# Mutating a minibinder against an HTH arsR-type domain-containing protein

The target is a bacterial HTH arsR-type domain-containing protein.

Target sequence: MEKYNQINREHTHSHSTPIEEYPIGEETLYNLAELFKVFGDPTRIRILYALSAQELCVQDIADTLSMTQSAISHQLRILKQMSLVKYRRDGKTVYYSLADDHVSTIMKQGLEHVCE

Starting binder: VSKEEMDALVEEAFRLMDESDEEMKRLKRAVRRSGSPEAEEAYERYFMQGVLLDVAAIRFQKGDDEEDYRRLKRVIRRLLELREKVLEVLRRQ

This is the structural model for those sequences.
């Protein structure tokens, strides 16, 4: 039997492990809701989408979205607080990117859902 | 202003960017739990000053000019003032 059964078991189950067995406190559910509220903003979605393709400096993000650098920096600080983006310094320039692959996966799944 | 002084300010500014961001995560929860409009307003001012820090630090890193150096120092001073205001308001809750 192939390895797919192991992957399928992880995917299909949780039927009784499940949410009710998870030690999920109120704080975790609150943070999950806040995460989705951050995704639920059209400007922040546009920033995240632009960053899914490549790293960009603040000027490039601002140009792409036709917004000021100050407005983009405001949104980037919100996104950083939710660990959705990170930055790195490279010489005289600061580049932003998605914090990790989970962010890209959430975006992809959301896009697939709304497109179908 | 020497290059060493300018480089030191750049490093301080980016350190403060990270530190204020981490602190703001915690303060946002405390402000929400307080239910206090005064705390919320103080937090928003501190948050917006953090945005100004990000802008000023990035601009200064690119340009190394003395006017941007002085601006960044003023922005940092104001940030620390607004931070203290948030903490003071929360202590009164």
């Amino acid at each position: 039997m192939e390895k797919y059964n192991q992957i399928n078991r992880e995917h299909t189950h949780s039927h009784s492990t499940p949410i009710e067995e998870y030690p999920i406190g109120e704080e975790t559910l609150y943070n999950l809701a806040e995460l989705f509220k951050v995704f639920g903003d059209p400007t922040r979605i546009r920033i995240l989408y632009a960053l899914s393709a490549q790293e960009l400096c603040v000027q490039d993000i601002a140009d792409t979205l036709s917004m000021t650098q100050s407005a983009i920096s405001h949104q980037l600080r919100i996104l950083k607080q939710m660990s959705l983006v990170k930055y790195r310094r490279d010489g005289k320039t600061v580049y932003y990117s998605l914090a990790d692959d989970h962010v890209s996966t959430i975006m992809k799944q959301g896009l697939e859902h709304v497109c179908e | 202003v020497s290059k060493e002084e300018m480089d030191a300010l750049v490093e301080e500014a980016f350190r403060l960017m990270d530190e204020s961001d981490e602190e703001m995560k915690r303060l946002k929860r405390a402000v929400r739990r307080s239910g206090s409009p005064e705390a919320e307003e103080a937090y928003e001012r501190y948050f917006m000053q953090g945005v100004l820090l990000d802008v000023a630090a990035i601009r200064f890193q690119k340009g190394d000019d003395e006017e941007d150096y002085r601006r960044l120092k003023r922005v940092i001073r104001r940030l620390l003032e607004l931070r203290e205001k948030v903490l003071e308001v929360l202590r009164r809750q």

All structures and binding effects described here are computed predictions, not laboratory measurements.

## The target's strands and their connecting loop

The first mutant changes binder Phe14 to Leu. In helix 1, the phenyl ring lies against target Tyr87, Arg89 and Val94. Computed binding goes down sharply. Leucine reaches only Arg89, so it is probably too small to cover this patch.

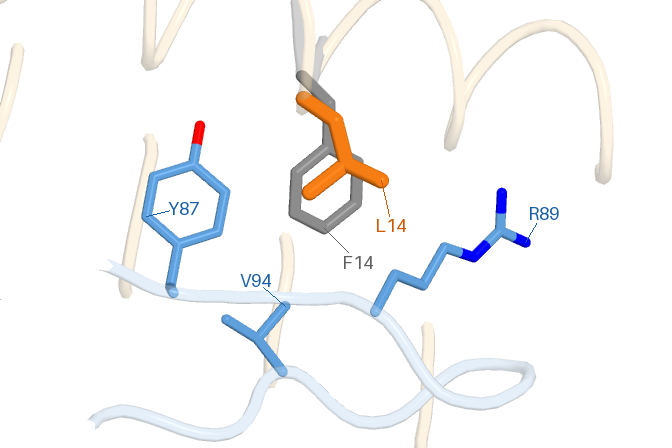
Phe14 to Leu, with the old side chain gray, the new one orange, and target Tyr87, Arg89 and Val94 blue. Throughout, dashed lines are the polar contacts of just the one model drawn; the description keeps to bonds found in a majority of the models.

The next mutant takes binder Phe14 to Trp, against the same patch. This is predicted to diminish binding greatly. Tryptophan keeps target Arg89 and Val94 but loses Tyr87, suggesting that an aromatic ring must also have a suitable shape.

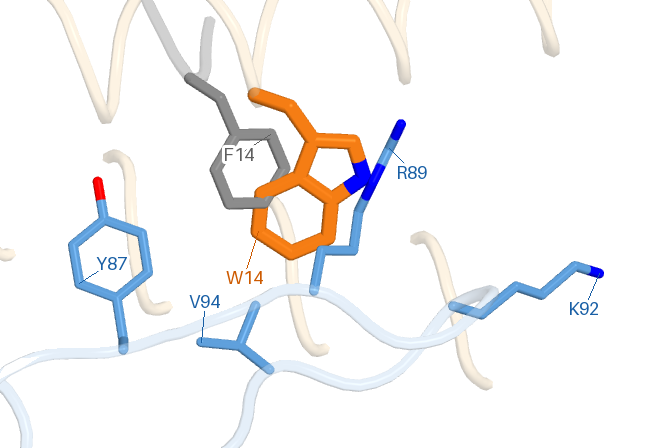
Phe14 to Trp, beside target Tyr87, Arg89, Lys92 and Val94.

In binder helix 2, Gln61 to Tyr replaces a residue that hydrogen-bonds to the backbone of target Gly91 and rests on Lys92. The mutation is predicted to boost binding, and this mutant becomes the parent, the design on which mutations are made. Tyrosine keeps the hydrogen bond and spreads over target Arg89, Gly91, Lys92, Thr93 and Val94. Broader packing likely explains the gain.

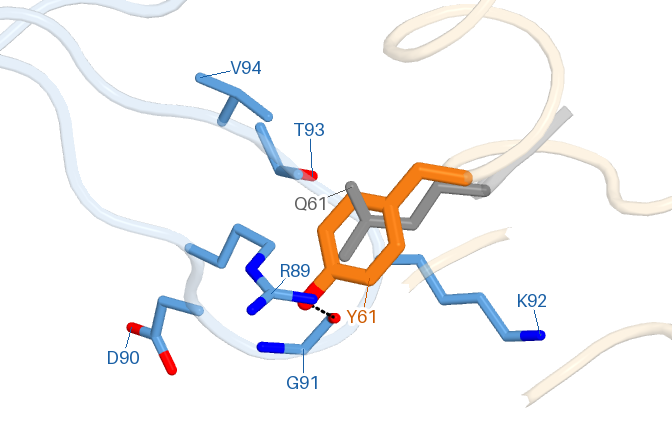
Gln61 to Tyr, with the target stretch from Arg89 to Val94.

## The target's helices and the neighboring strands

Binder Arg32 to Val, in helix 1, replaces a side chain that forms a salt bridge with target Glu27 and leans on Tyr30. Computed binding holds steady, and the parent is kept. Valine only grazes Tyr30, so the arginine's contacts appear dispensable.

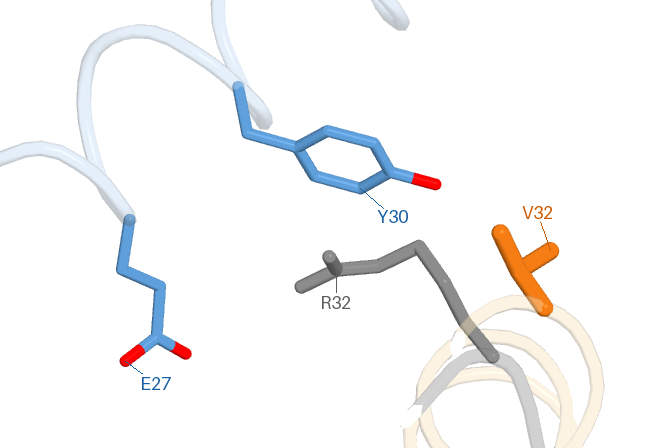
Arg32 to Val, near target Glu27 and Tyr30.

Binder Tyr61 to Ile exchanges the ring covering the target's Gly91 loop for a branched aliphatic group. Predicted binding is about the same, and tyrosine stays. Isoleucine contacts target Arg89, Lys92 and Thr93 without the hydrogen bond. Hydrophobic bulk may suffice, though new contacts elsewhere, including binder Asp54 with target Lys80, could compensate.

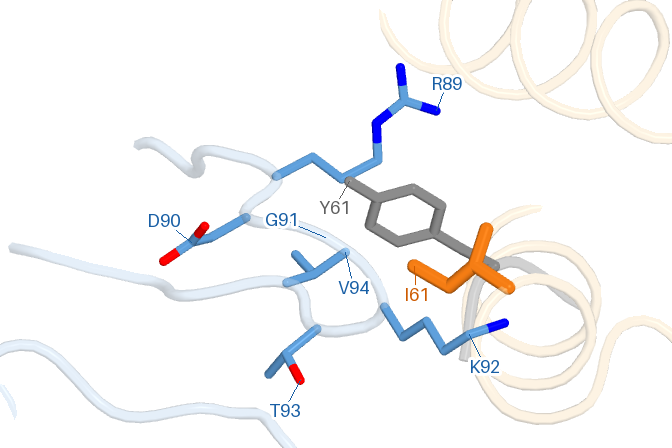
Tyr61 to Ile, alongside target residues Arg89 through Val94.

In binder helix 1, Asp18 to Met alters a residue that both touches and hydrogen-bonds to target Tyr87. Computed binding goes down. Methionine still touches Tyr87, but the hydrogen bond disappears, as does the contact between that tyrosine and binder Phe14. The aspartate may help hold the two rings together.

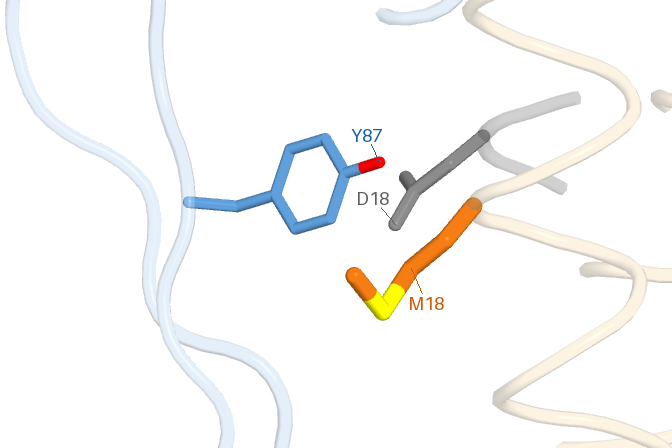
Asp18 to Met, next to target Tyr87.

Binder Lys28 to Gly removes a helix 1 side chain that only brushes target Glu34. Predicted binding is essentially unchanged, and the mutation is not adopted. Glycine has no lasting contact with the target, and the lysine probably contributes little.

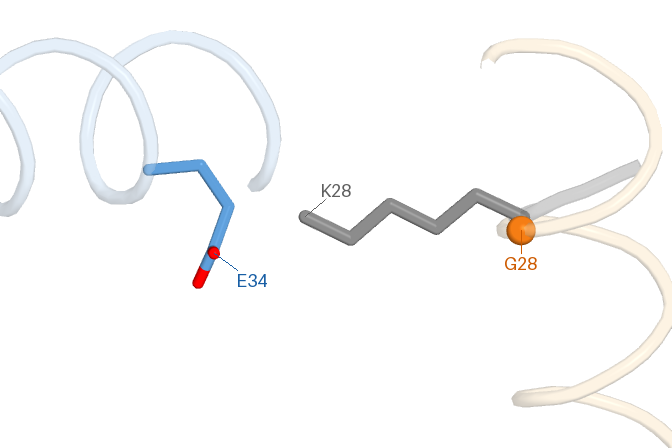
Lys28 to Gly, near target Glu34.

Binder Asp54 to Glu lengthens a helix 2 acid that pairs with target Arg77. Computed binding stays level, so the parent keeps aspartate. Glutamate instead forms a salt bridge with target Lys80 and hydrogen-bonds to Ser73 and Tyr96, apparently an even trade of polar partners.

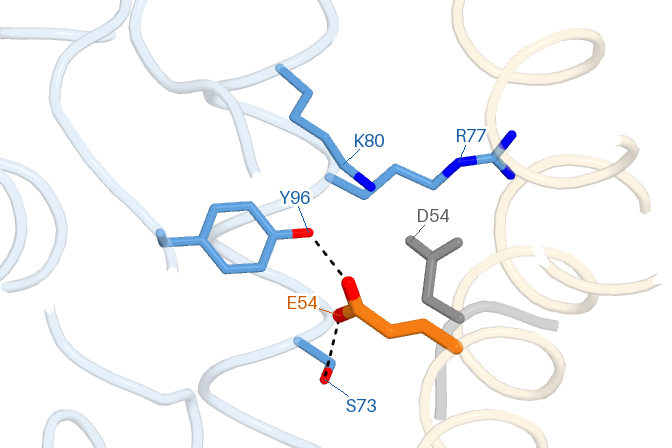
Asp54 to Glu, among target Ser73, Arg77, Lys80 and Tyr96.

Binder Tyr61 to Phe removes the hydroxyl from the residue that covers the target loop and bonds to its Gly91 backbone. The mutation is predicted to be neutral for binding, and tyrosine remains. Phenylalanine preserves the packing without the hydrogen bond, which points to packing as the main contribution.

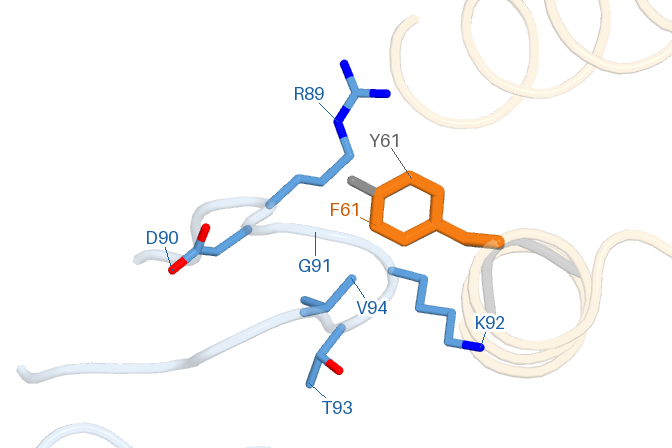
Tyr61 to Phe, with target residues Arg89 through Val94.

Binder Lys25 to Glu reverses the charge of a helix 1 residue resting against target Gln81. Computed binding drops steeply. Glutamate still touches Gln81, so the contacts do not explain the loss. One possibility is unfavorable electrostatics, since this helix also passes target Glu27 and Glu34.

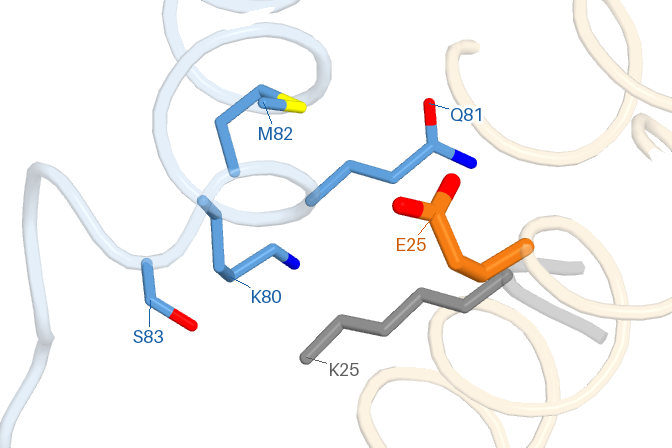
Lys25 to Glu, beside target Lys80, Gln81, Met82 and Ser83.

In binder helix 2, Ile58 to Leu moves the branch point of a side chain that sits on target Val94. This is predicted to diminish binding. Leucine retains that contact, leaving no obvious cause, although isoleucine's shape may fit more closely.

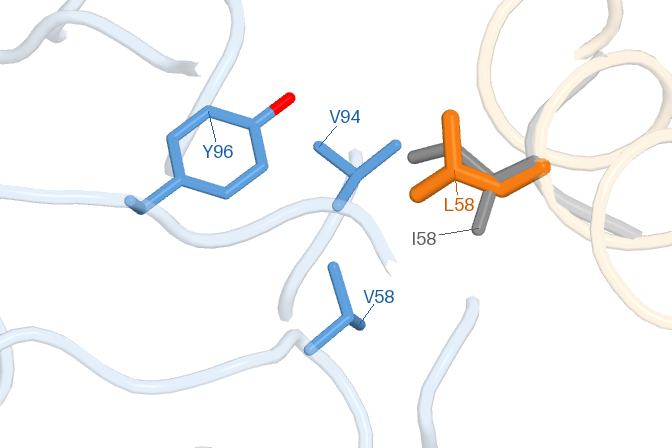
Ile58 to Leu, with target Val58, Val94 and Tyr96.

Binder Arg32 to Ala trims away the side chain that reaches target Glu27 and Tyr30. Computed binding hardly moves, and the parent stands. Alanine makes no stable target contact, while binder Arg29 gains a hydrogen bond to target Asn31. As with valine, the position seems tolerant.

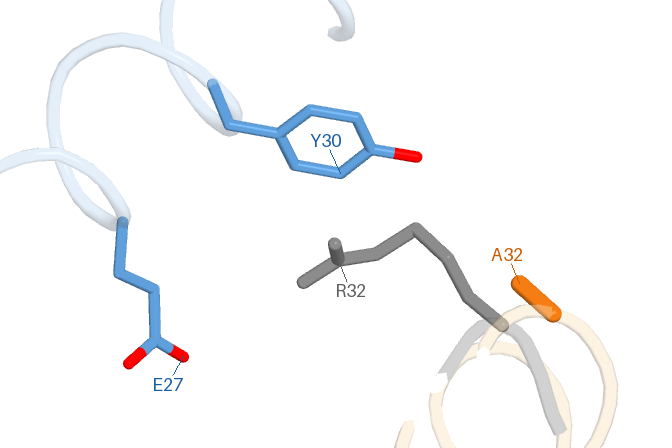
Arg32 to Ala, near target Glu27 and Tyr30.

## The helix face around target Arg77 and Gln81

Binder Met24 to Gln puts an amide in helix 1 where methionine only skims target Arg77 and Gln81. Computed binding goes up, and this mutant, which also carries Tyr61, becomes the parent. Glutamine hydrogen-bonds to both target residues, and binder Asp21 gains contact with target Lys80. A polar group of similar reach likely suits this polar surface better.

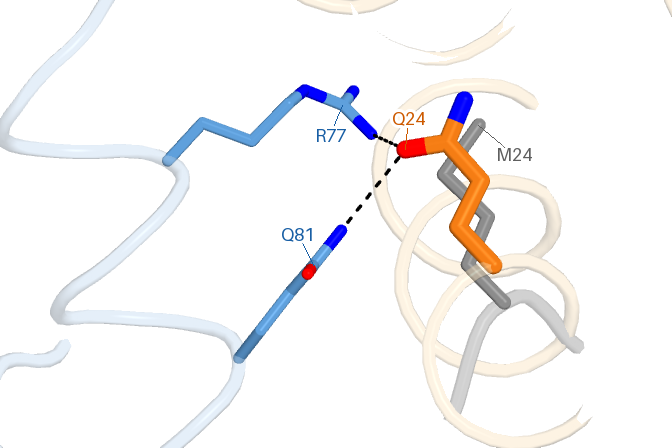
Met24 to Gln, facing target Arg77 and Gln81.

In binder helix 2, Phe47 to Asp replaces a ring nestled among target His74, Arg77, Ile78 and Gln81. The mutation is predicted to diminish binding severely. Aspartate makes only glancing contact with Arg77 and Gln81. Despite the nearby positive charge, this spot seems to need nonpolar bulk.

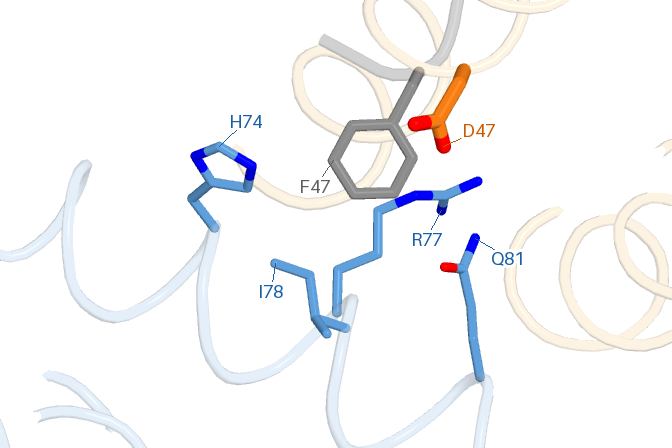
Phe47 to Asp, among target His74, Arg77, Ile78 and Gln81.

## The patch around target Arg89

Binder Phe14 to Ile places a beta-branched residue where the ring spans target Tyr87, Arg89 and Val94. Computed binding falls far below the parent's. Like leucine, isoleucine reaches only Arg89, and binder Met17 also loses target Tyr87. Incomplete coverage is again the likely cause.

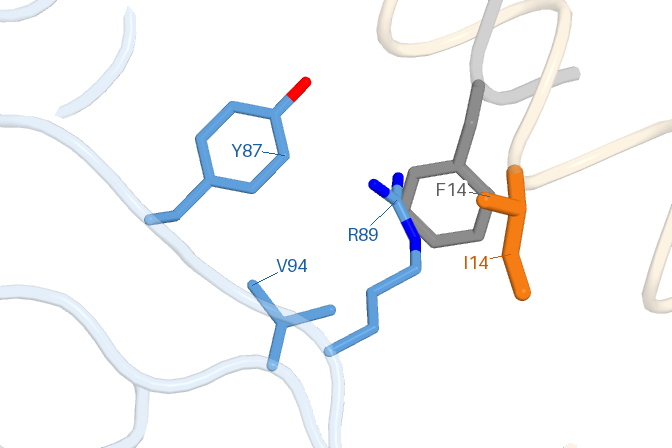
Phe14 to Ile, beside target Tyr87, Arg89 and Val94.

Binder Tyr61 to Thr substitutes a small polar residue for the ring that stretches from target Arg89 to Val94. Predicted binding goes down. Threonine touches only target Lys92 and hydrogen-bonds to its backbone. Much like the original glutamine, it seems to offer too little packing surface.

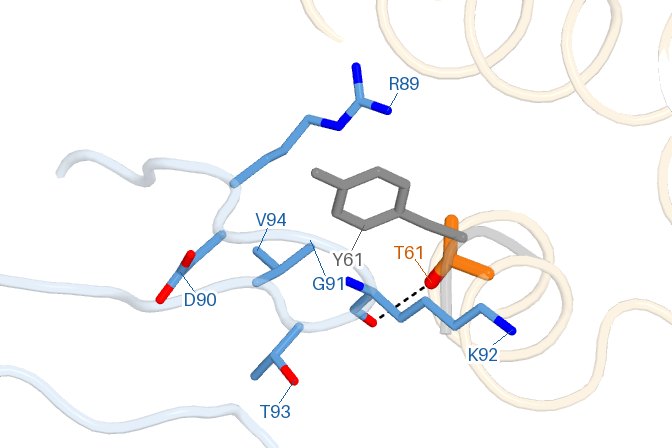
Tyr61 to Thr, with the target stretch from Arg89 to Val94.

Binder Phe14 to Trp is now made in the parent carrying Gln24 and Tyr61, where phenylalanine still meets target Tyr87, Arg89 and Val94. Computed binding goes down sharply. Tryptophan keeps those partners and adds target Arg88, but binder Tyr61 loses its hold on target Arg89 and Gly91. The larger ring may disturb its neighbor, as the earlier tryptophan mutant also loses the bond from binder position 61 to target Gly91.

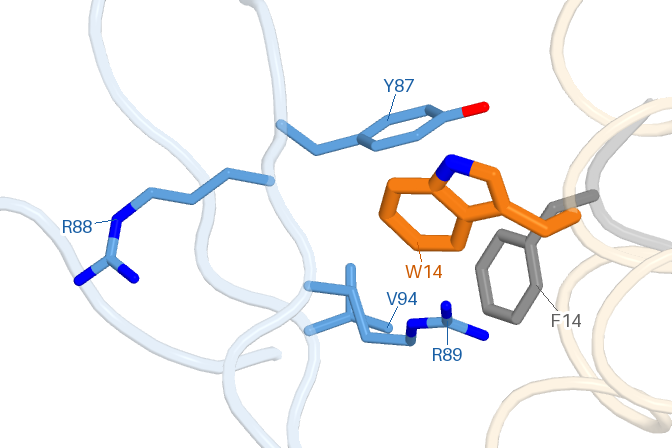
Phe14 to Trp, against target Tyr87, Arg88, Arg89 and Val94.

## A binder loop and the surface near target His74

Binder Asp65 to Asn neutralizes a loop residue that has no persistent contact with the target. Predicted binding is much the same, and the mutation is not carried forward. Asparagine also stays clear of the target, so this charge probably matters little.

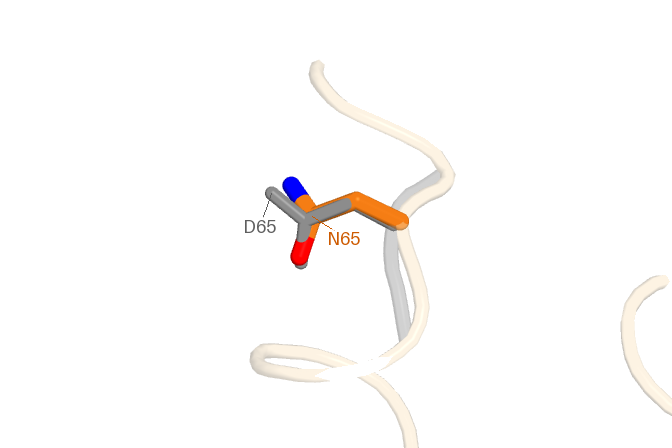
Asp65 to Asn, with no target residue close enough to show.

In binder helix 2, Val51 to Ser changes a nonpolar residue lying against target Ser73, His74 and Arg77. This is predicted to diminish binding. Serine touches and hydrogen-bonds to His74 but loses the other contacts, and the new bond apparently cannot repay the lost packing.

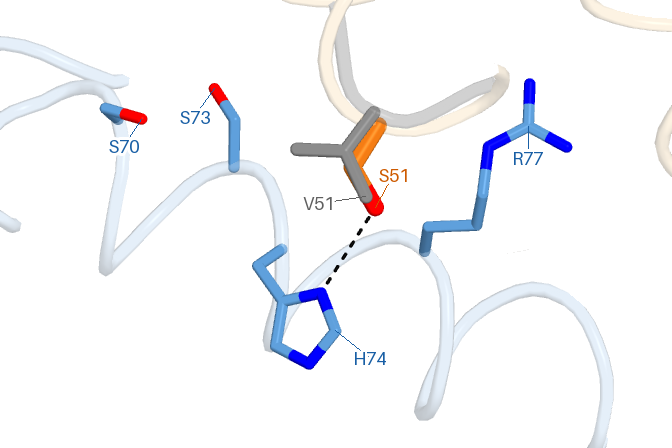
Val51 to Ser, near target Ser70, Ser73, His74 and Arg77.

## The whole interface

The best design combines Gln61 to Tyr with Met24 to Gln. Its computed binding is far above that of the starting binder, and its interface is predicted with confidence.

Final binder: VSKEEMDALVEEAFRLMDESDEEQKRLKRAVRRSGSPEAEEAYERYFMQGVLLDVAAIRFYKGDDEEDYRRLKRVIRRLLELREKVLEVLRRQ

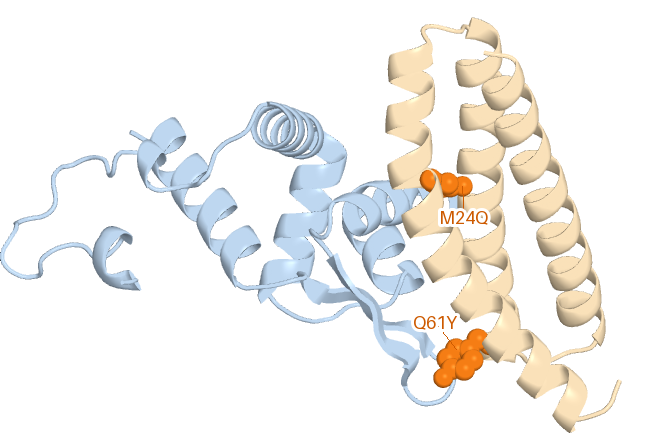
The final complex, with the target pale blue, the binder pale orange, and the changed side chains, Gln24 and Tyr61, as orange spheres.

Against the target's strands and loop, the predictions favor closely fitted hydrophobic side chains. Binder position 14 prefers phenylalanine by a wide margin over leucine, isoleucine or tryptophan. Position 61 wants a sizeable packing surface, with tyrosine, phenylalanine and isoleucine about equal. Position 58 prefers isoleucine to leucine, and Asp18 supplies a hydrogen bond to target Tyr87.

Against the target helix bearing His74, Arg77 and Gln81, the predictions favor nonpolar packing from binder Phe47 and Val51, flanked by hydrogen bonds from Gln24. Either acid serves at binder position 54, and positions 28, 32 and 65 tolerate the mutations tried.

Predicted binding is best preserved by avoiding glutamate at binder position 25, changes of shape at Phe14, and small polar residues at positions 47, 51 and 61, even where they offer a new hydrogen bond.